Biochemist: The target is a PadR family transcriptional regulator from Deinococcus.

Target sequence: MLNDAEARVLTALREGAALVMHVRQTGRGPYYTLAGRRLSVVTLKGLEGRTLIAREGGGGHTRAAYVLTQAGAAALADWEQRRPPRPLLLP

Starting minibinder: GKLNFPIPAKLQGRIIGYYYMLMSILRNEALLKSLRGVSRREFRRWLREVVRKMKAKSKEEREALRFFKREAEKLFRRAKRKLEELERAQ

The two are predicted to dock like this:
Amino acid sequence: MLNDAEARVLTALREGAALVMHVRQTGRGPYYTLAGRRLSVVTLKGLEGRTLIAREGGGGHTRAAYVLTQAGAAALADWEQRRPPRPLLLP
Amino acid sequence: GKLNFPIPAKLQGRIIGYYYMLMSILRNEALLKSLRGVSRREFRRWLREVVRKMKAKSKEEREALRFFKREAEKLFRRAKRKLEELERAQ
Repeated sequence: MLNDAEARVLTALREGAALVMHVRQTGRGPYYTLAGRRLSVVTLKGLEGRTLIAREGGGGHTRAAYVLTQAGAAALADWEQRRPPRPLLLP
Repeated sequence: GKLNFPIPAKLQGRIIGYYYMLMSILRNEALLKSLRGVSRREFRRWLREVVRKMKAKSKEEREALRFFKREAEKLFRRAKRKLEELERAQ
């Protein structure tokens, strides 16, 4: 079951926003950005652990991109059904 | 899955995301009813804009979007038929 923050991430991925892991050289853990803005590690790991997003292969040594999976798309659609109806034709 | 055509990695999340959104209409009475008064022309205009924003450049990307548009139109027709059935059953 998605919370609002997770649904915002999956919606952004559906709209083409970049979700990127940035590997640090300073001994600190990686950080993540969604459309260039910092994203919580807790949110990212929760989505990845449920296979709602996955790393796309072929990334560089210091960056990896994430994509929306079929499971993620289904979860987002279910979350949207629990919200008040909105016209299909308004993005 | 339900999408039986190749989808380039660049477009995968976007196409899958919109496809499942459209599929969900078939399971939700309120969403079906929101299609009352939405014409095929209006749906195709919306779909064309969604596809335009995906910025296909390669032949493979253009072909994937062509297949996606066909599948999306099939879903719209199914949804409209189901709406008609729902309204007759009252």

The structures here are modeled, so every effect on binding is a prediction rather than a measurement. What does the binder swap R27N do?

Structural biologist: The calculation is indifferent to it, and the parent sequence stays. Binder R27, in helix 1, forms a salt bridge with target D78, whereas asparagine only grazes target Q81. Binder S24 also loses its backbone hydrogen bond to that glutamine, and binder I25 leaves target L88. The salt bridge appears dispensable.

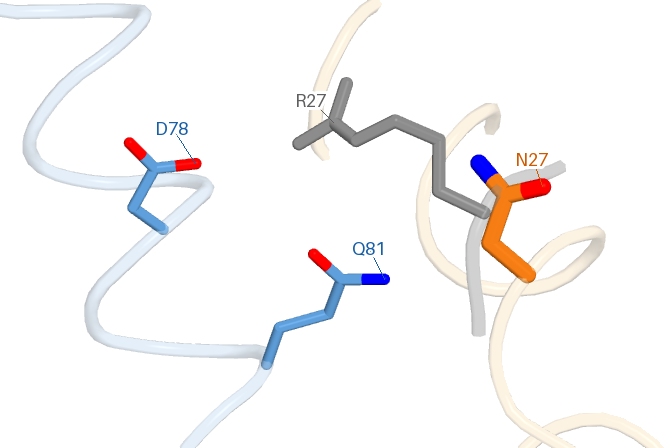
R27N beside target D78 and Q81, with the old side chain in gray, the new one in orange and target residues in blue. Dashes in these pictures mark polar contacts in a single prediction; only those that persist from model to model count as bonds in the text.

Biochemist: What about G13K?

Structural biologist: It is strongly disfavored. Binder G13, in helix 1, lies lightly against target R14 and L68, and with lysine there the binder cannot be placed reliably. Glycine may allow a close approach that leaves no room for a long side chain.

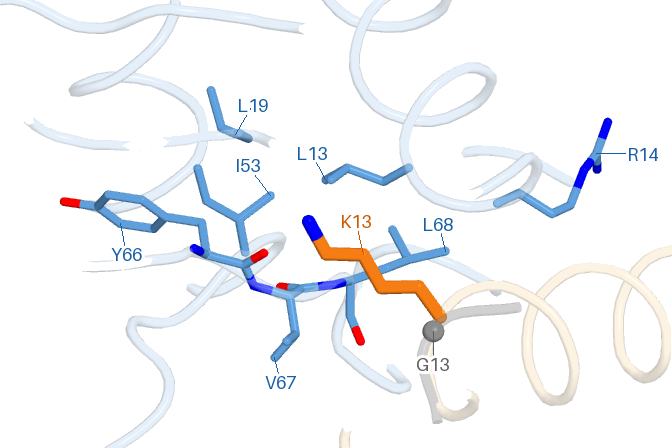
G13K laid onto the parent's pose, near target L13, R14, V67 and L68.

Biochemist: And L22K, further along that helix?

Structural biologist: The calculation heavily disfavors this one too. No dependable binding mode emerges, yet binder L22 has no lasting contact with the target, so the contacts don't explain it. Perhaps the leucine supports the binder's own fold, where a charge would be costly.

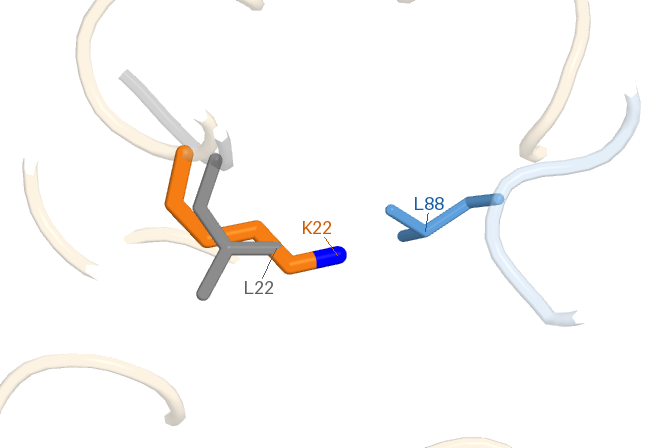
L22K superimposed on the parent's pose, with target L88.

Biochemist: How does G13R/R14I/L22F fare?

Structural biologist: It is disfavored by a wide margin, and its position on the target is uncertain. In the parent sequence, binder R14 hydrogen-bonds to the backbone of target R14 and E15 and rests against target R14 and G16. An isoleucine side chain cannot make those bonds. Position 13 also receives a long side chain again, and position 22 a bulkier one, so any of the swaps could be responsible.

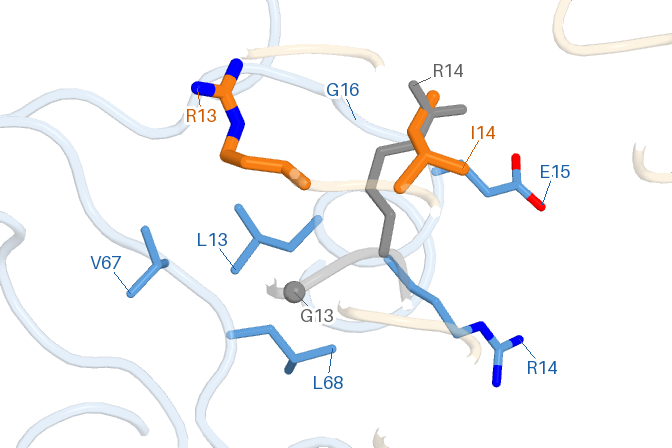
R14I and G13R with target R14, E15, G16 and L68.

Biochemist: What happens with R14A/I25V/R27K?

Structural biologist: That design is strongly disfavored, with no trustworthy model of the complex. Alanine removes the hydrogen-bonding group of binder R14, valine shortens the side chain that meets target L88, and lysine keeps the charge facing target D78. Losing binder R14 is my suspect as the most drastic change, but it isn't isolated.

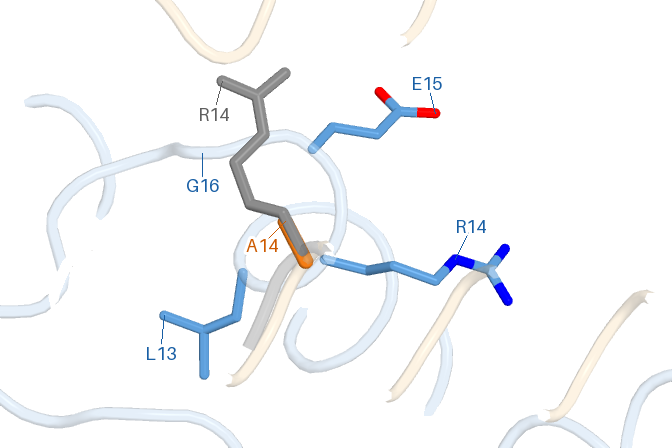
R14A with target L13, R14, E15 and G16.

Biochemist: And Y20I/R27S/L31V?

Structural biologist: It comes out about level and is not kept. Binder Y20 hydrogen-bonds to target Q70 and covers target A73 and A74; isoleucine meets target A77 instead. Serine gives up the salt bridge, while valine, in helix 2, keeps the leucine's contact with target P85. Elsewhere, binder S24 leaves target Q81, but binder G13 gains a backbone hydrogen bond with target L68, and binder S34 reaches target P87. The gains and losses may cancel.

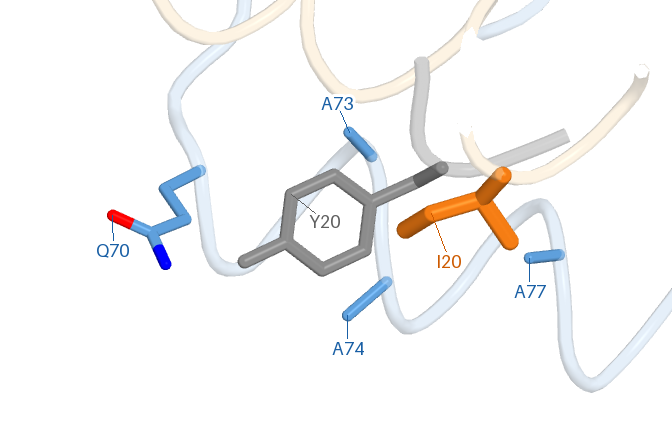
Y20I beside target Q70, A73, A74 and A77.

Biochemist: What does M21E do?

Structural biologist: The calculation sharply disfavors it. Binder M21, in helix 1, brushes target R14, E80 and L88, and the glutamate design finds no convincing placement. A carboxylate may be poorly suited to a sheltered spot near a leucine and another acid, even with an arginine close by.

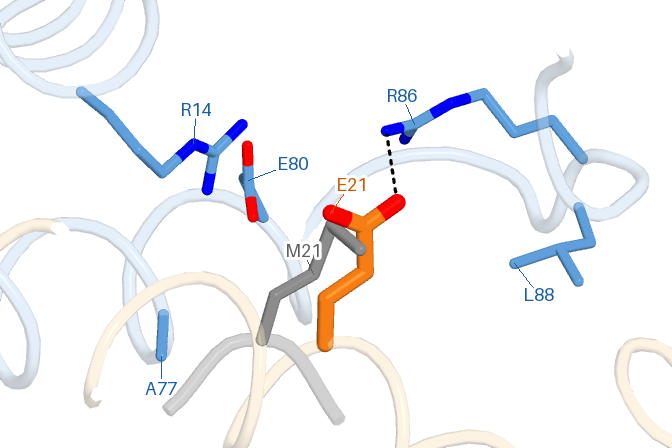
M21E among target R14, A77, E80, R86 and L88.

Biochemist: How about I16D?

Structural biologist: It is also strongly disfavored. Binder I16, in helix 1, lies against Q70 and A73 on a target helix, and with aspartate the binding mode becomes uncertain. A short, charged side chain probably covers that surface poorly and is costly to remove from water.

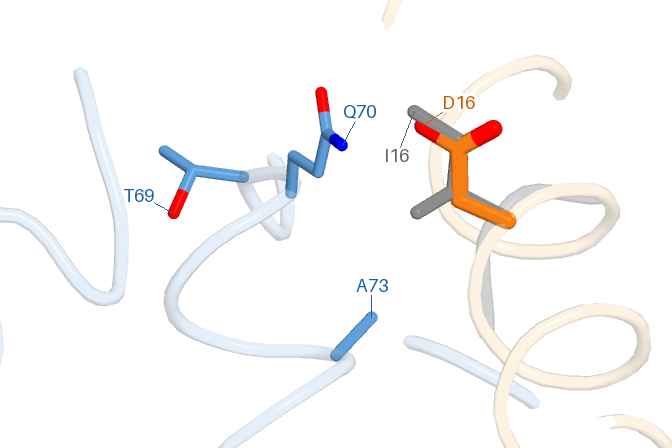
I16D laid onto the parent's pose, beside target T69, Q70 and A73.

Biochemist: And R14K/Y20S/L22P?

Structural biologist: The calculation disfavors it heavily and cannot settle on a complex. Lysine has less hydrogen-bonding capacity than binder R14, serine lacks the ring that covers target A73 and A74, and proline may break binder helix 1. Their effects can't be separated here.

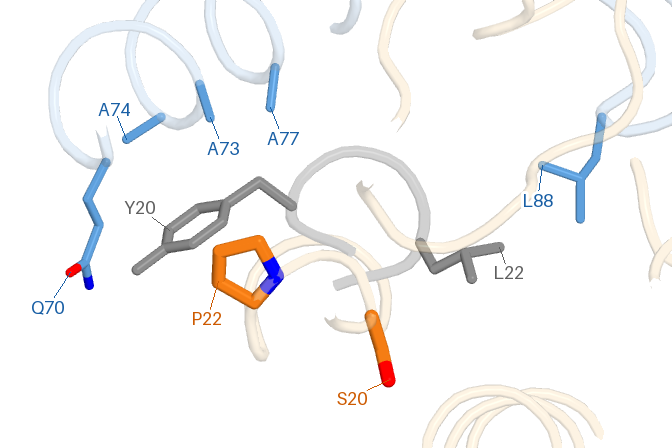
Y20S and L22P superimposed on the parent's pose, with target Q70, A73, A74, A77 and L88.

Biochemist: How about I16Y?

Structural biologist: This swap is strongly favored, and the design becomes the parent sequence. Where isoleucine meets target Q70 and A73, tyrosine leans on just the glutamine, and binder G13 gains a backbone-to-backbone hydrogen bond with target L68. A broad, uncharged ring may suit the glutamine and help seat helix 1. That backbone bond also appears in the neutral Y20I/R27S/L31V design, so it is unlikely to be the whole explanation.

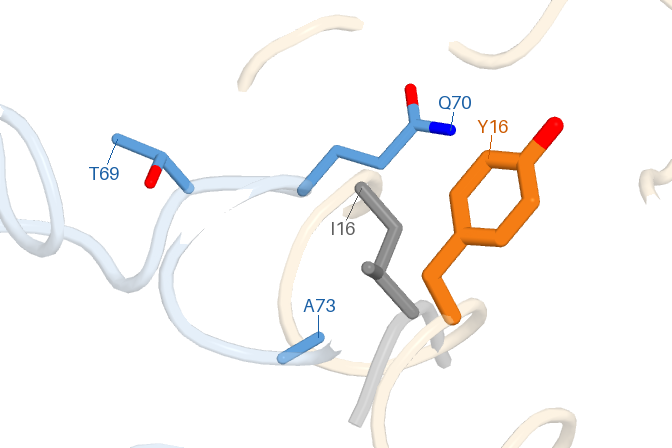
I16Y beside target T69, Q70 and A73.

Biochemist: What comes of K10R/Q12V/E49R?

Structural biologist: The calculation favors it, so all three swaps carry forward. In helix 1, binder R10 skims target E56, as the lysine does, and also target V67. Binder V12 sits against target T69, replacing a glancing contact with target Q70. In helix 3, binder R49 reaches target P91, where the glutamate has no steady partner. Binder S34 also gains contact with target P87 and a hydrogen bond to the backbone of target L88, though some packing at target Q70 and Q81 goes. No single swap can take the credit.

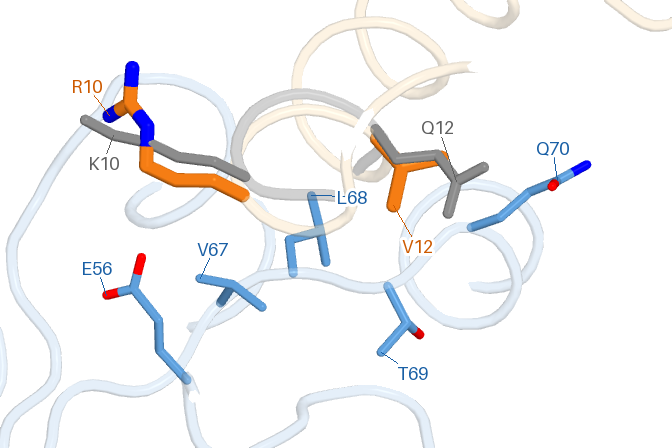
Q12V and K10R with target E56, V67, T69 and Q70.

Biochemist: And Y20E/N28S/F43Y?

Structural biologist: It is disfavored by a large margin. Glutamate keeps the contact of binder Y20 with target A77, but loses those with target A73 and A74 and the hydrogen bond to target Q70. Serine, in a binder loop, drops the asparagine's contact with target P85, and binder Y43, in helix 3, adds only a faint touch on target L90. Since isoleucine is tolerated at position 20 in another combination, a charge over the alanines is a plausible cause, though unproven.

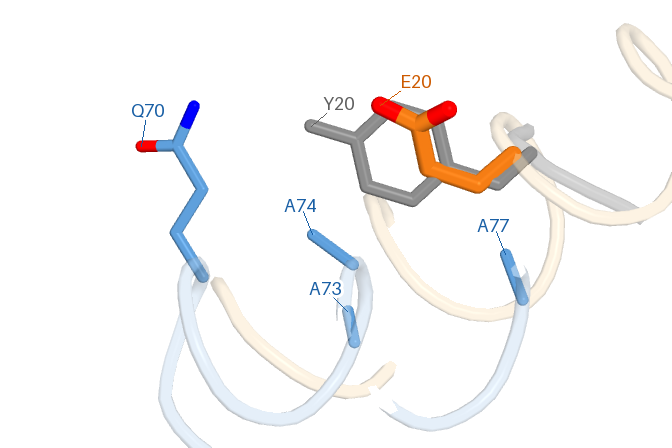
Y20E beside target Q70, A73, A74 and A77.

Biochemist: What does G17P do?

Structural biologist: The calculation strongly disfavors it. Binder G17 only grazes target R14 and A73, while proline presses against both. Some packing appears elsewhere, but the bond between binder G13 and target L68 disappears, as do the contacts of binder Y20 with target A77 and binder N28 with target P85. Proline lacks the backbone NH a helix relies on, so it probably distorts helix 1 or wedges it away.

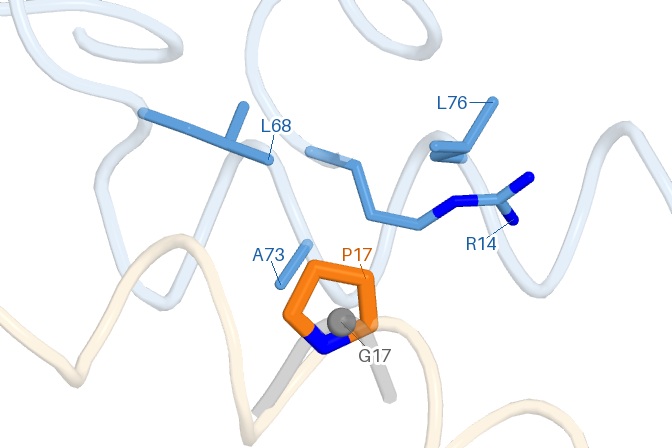
G17P among target R14, L68, A73 and L76.

Biochemist: What about V12I?

Structural biologist: It is neither favored nor disfavored, so valine stays. The side chain's contact shifts from target T69 to Q70, and binder N28, V38 and R49 lose contact with target P85, L90 and P91, respectively. Either branched residue seems adequate, and those outlying contacts may count for little.

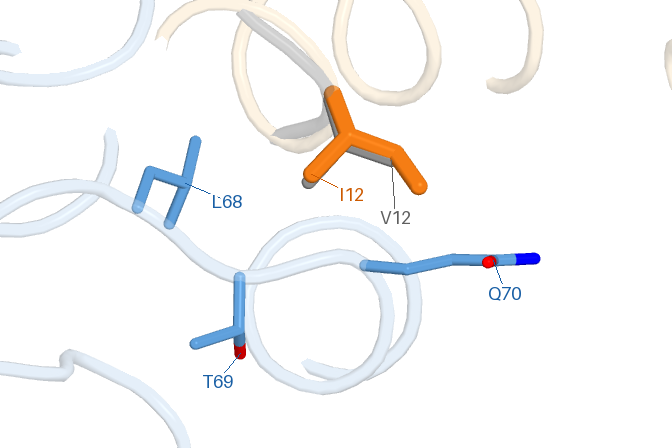
V12I with target L68, T69 and Q70.

Biochemist: And L31R?

Structural biologist: This one is favored and joins the parent sequence. Before the swap, binder L31 in helix 2 only brushes target R86 and L88. Arginine lies against target P85 and hydrogen-bonds to the backbone of target E80, suggesting that the site rewards a long nonpolar stem tipped with a donor. Binder M21 and W46 gain packing against target L88 and L89, respectively, while binder N28 and S34 lose contacts along that loop.

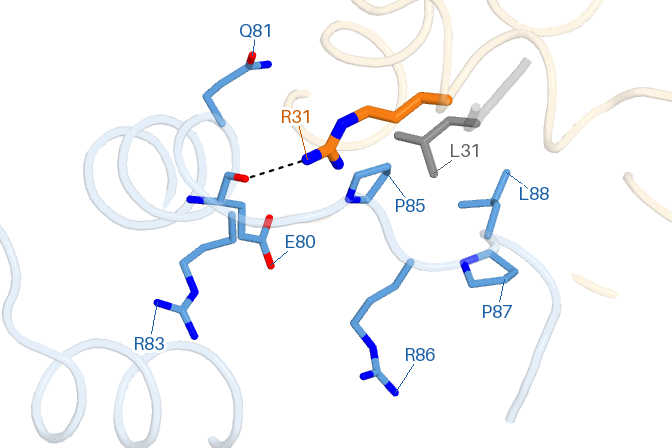
L31R with target E80, R83, P85, R86 and L88.

Biochemist: How does A30F fare?

Structural biologist: The calculation has no real preference, and alanine stays. Binder A30, in helix 2, touches target P85, and phenylalanine spreads over target P85, R86 and P87. However, binder R31 loses its bond to target E80, and binder W46 moves from target L89 to P91. Those changes may offset the wider coverage.

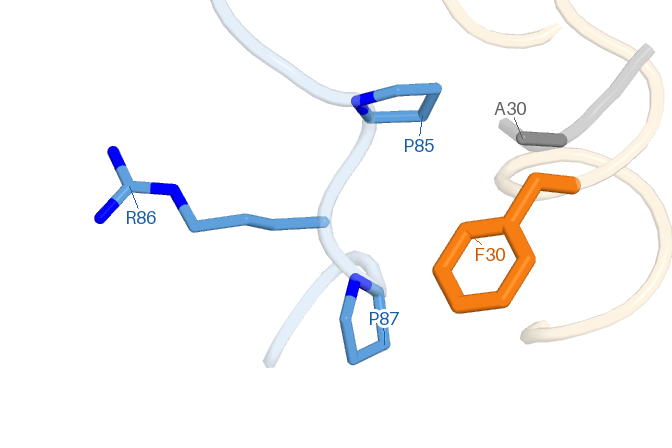
A30F beside target P85, R86 and P87.

Biochemist: And A30S?

Structural biologist: The outcome is essentially unchanged, and the swap is not kept. Serine has only a slight contact with target P85, while binder R31 gains a hydrogen bond to the backbone of target R83. With alanine, phenylalanine and serine faring alike, position 30 looks permissive.

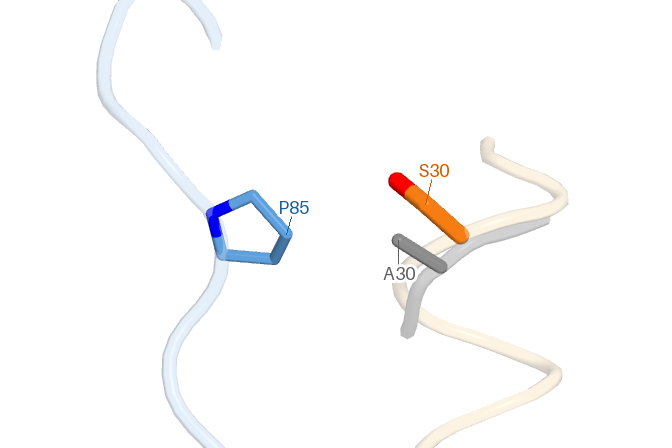
A30S beside target P85.

Biochemist: Which design is best overall?

Structural biologist: The one carrying K10R/Q12V/I16Y/L31R/E49R. The calculation strongly favors it over the starting minibinder and models its interface with confidence.

Its sequence is: GKLNFPIPARLVGRIYGYYYMLMSILRNEARLKSLRGVSRREFRRWLRRVVRKMKAKSKEEREALRFFKREAEKLFRRAKRKLEELERAQ

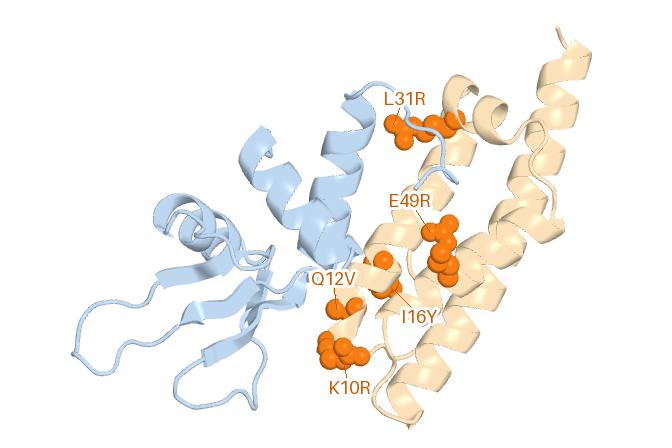
The whole final complex, with the target in pale blue, the binder in pale orange and side chains that differ from the start as orange spheres.

Biochemist: So what does this target want from a binder?

Structural biologist: The predictions favor a closely seated helix 1. That means glycine at binder positions 13 and 17, with the backbone of the former bonded to target L68. Tyrosine at binder position 16, against target Q70, gives the largest predicted gain. Binder Y20 bonds to the same glutamine and covers target A73, A74 and A77, though another nonpolar side chain may serve. Binder R14 and Y18 lie against target R14, and the binder's arginine also bonds to its backbone. Every design lacking that arginine is disfavored, but always alongside other swaps.

Toward the target's C-terminal loop, the predictions favor arginine at binder position 31, reaching the backbone of target E80 across target P85. Nonpolar binder M21 and I25 meet target L88, and binder W46 meets target L89. Binder R10, V12 and R49 are favored as a set, while positions 27 and 30 allow some variety.

The predictions argue against lysine at binder positions 13 and 22, proline within helix 1, and acidic side chains at positions 16, 21 and probably 20. Sparse contact is no sign that a position is free to change: binder G13, G17, M21 and L22 have little or none before their swaps, yet a single swap at each is strongly disfavored.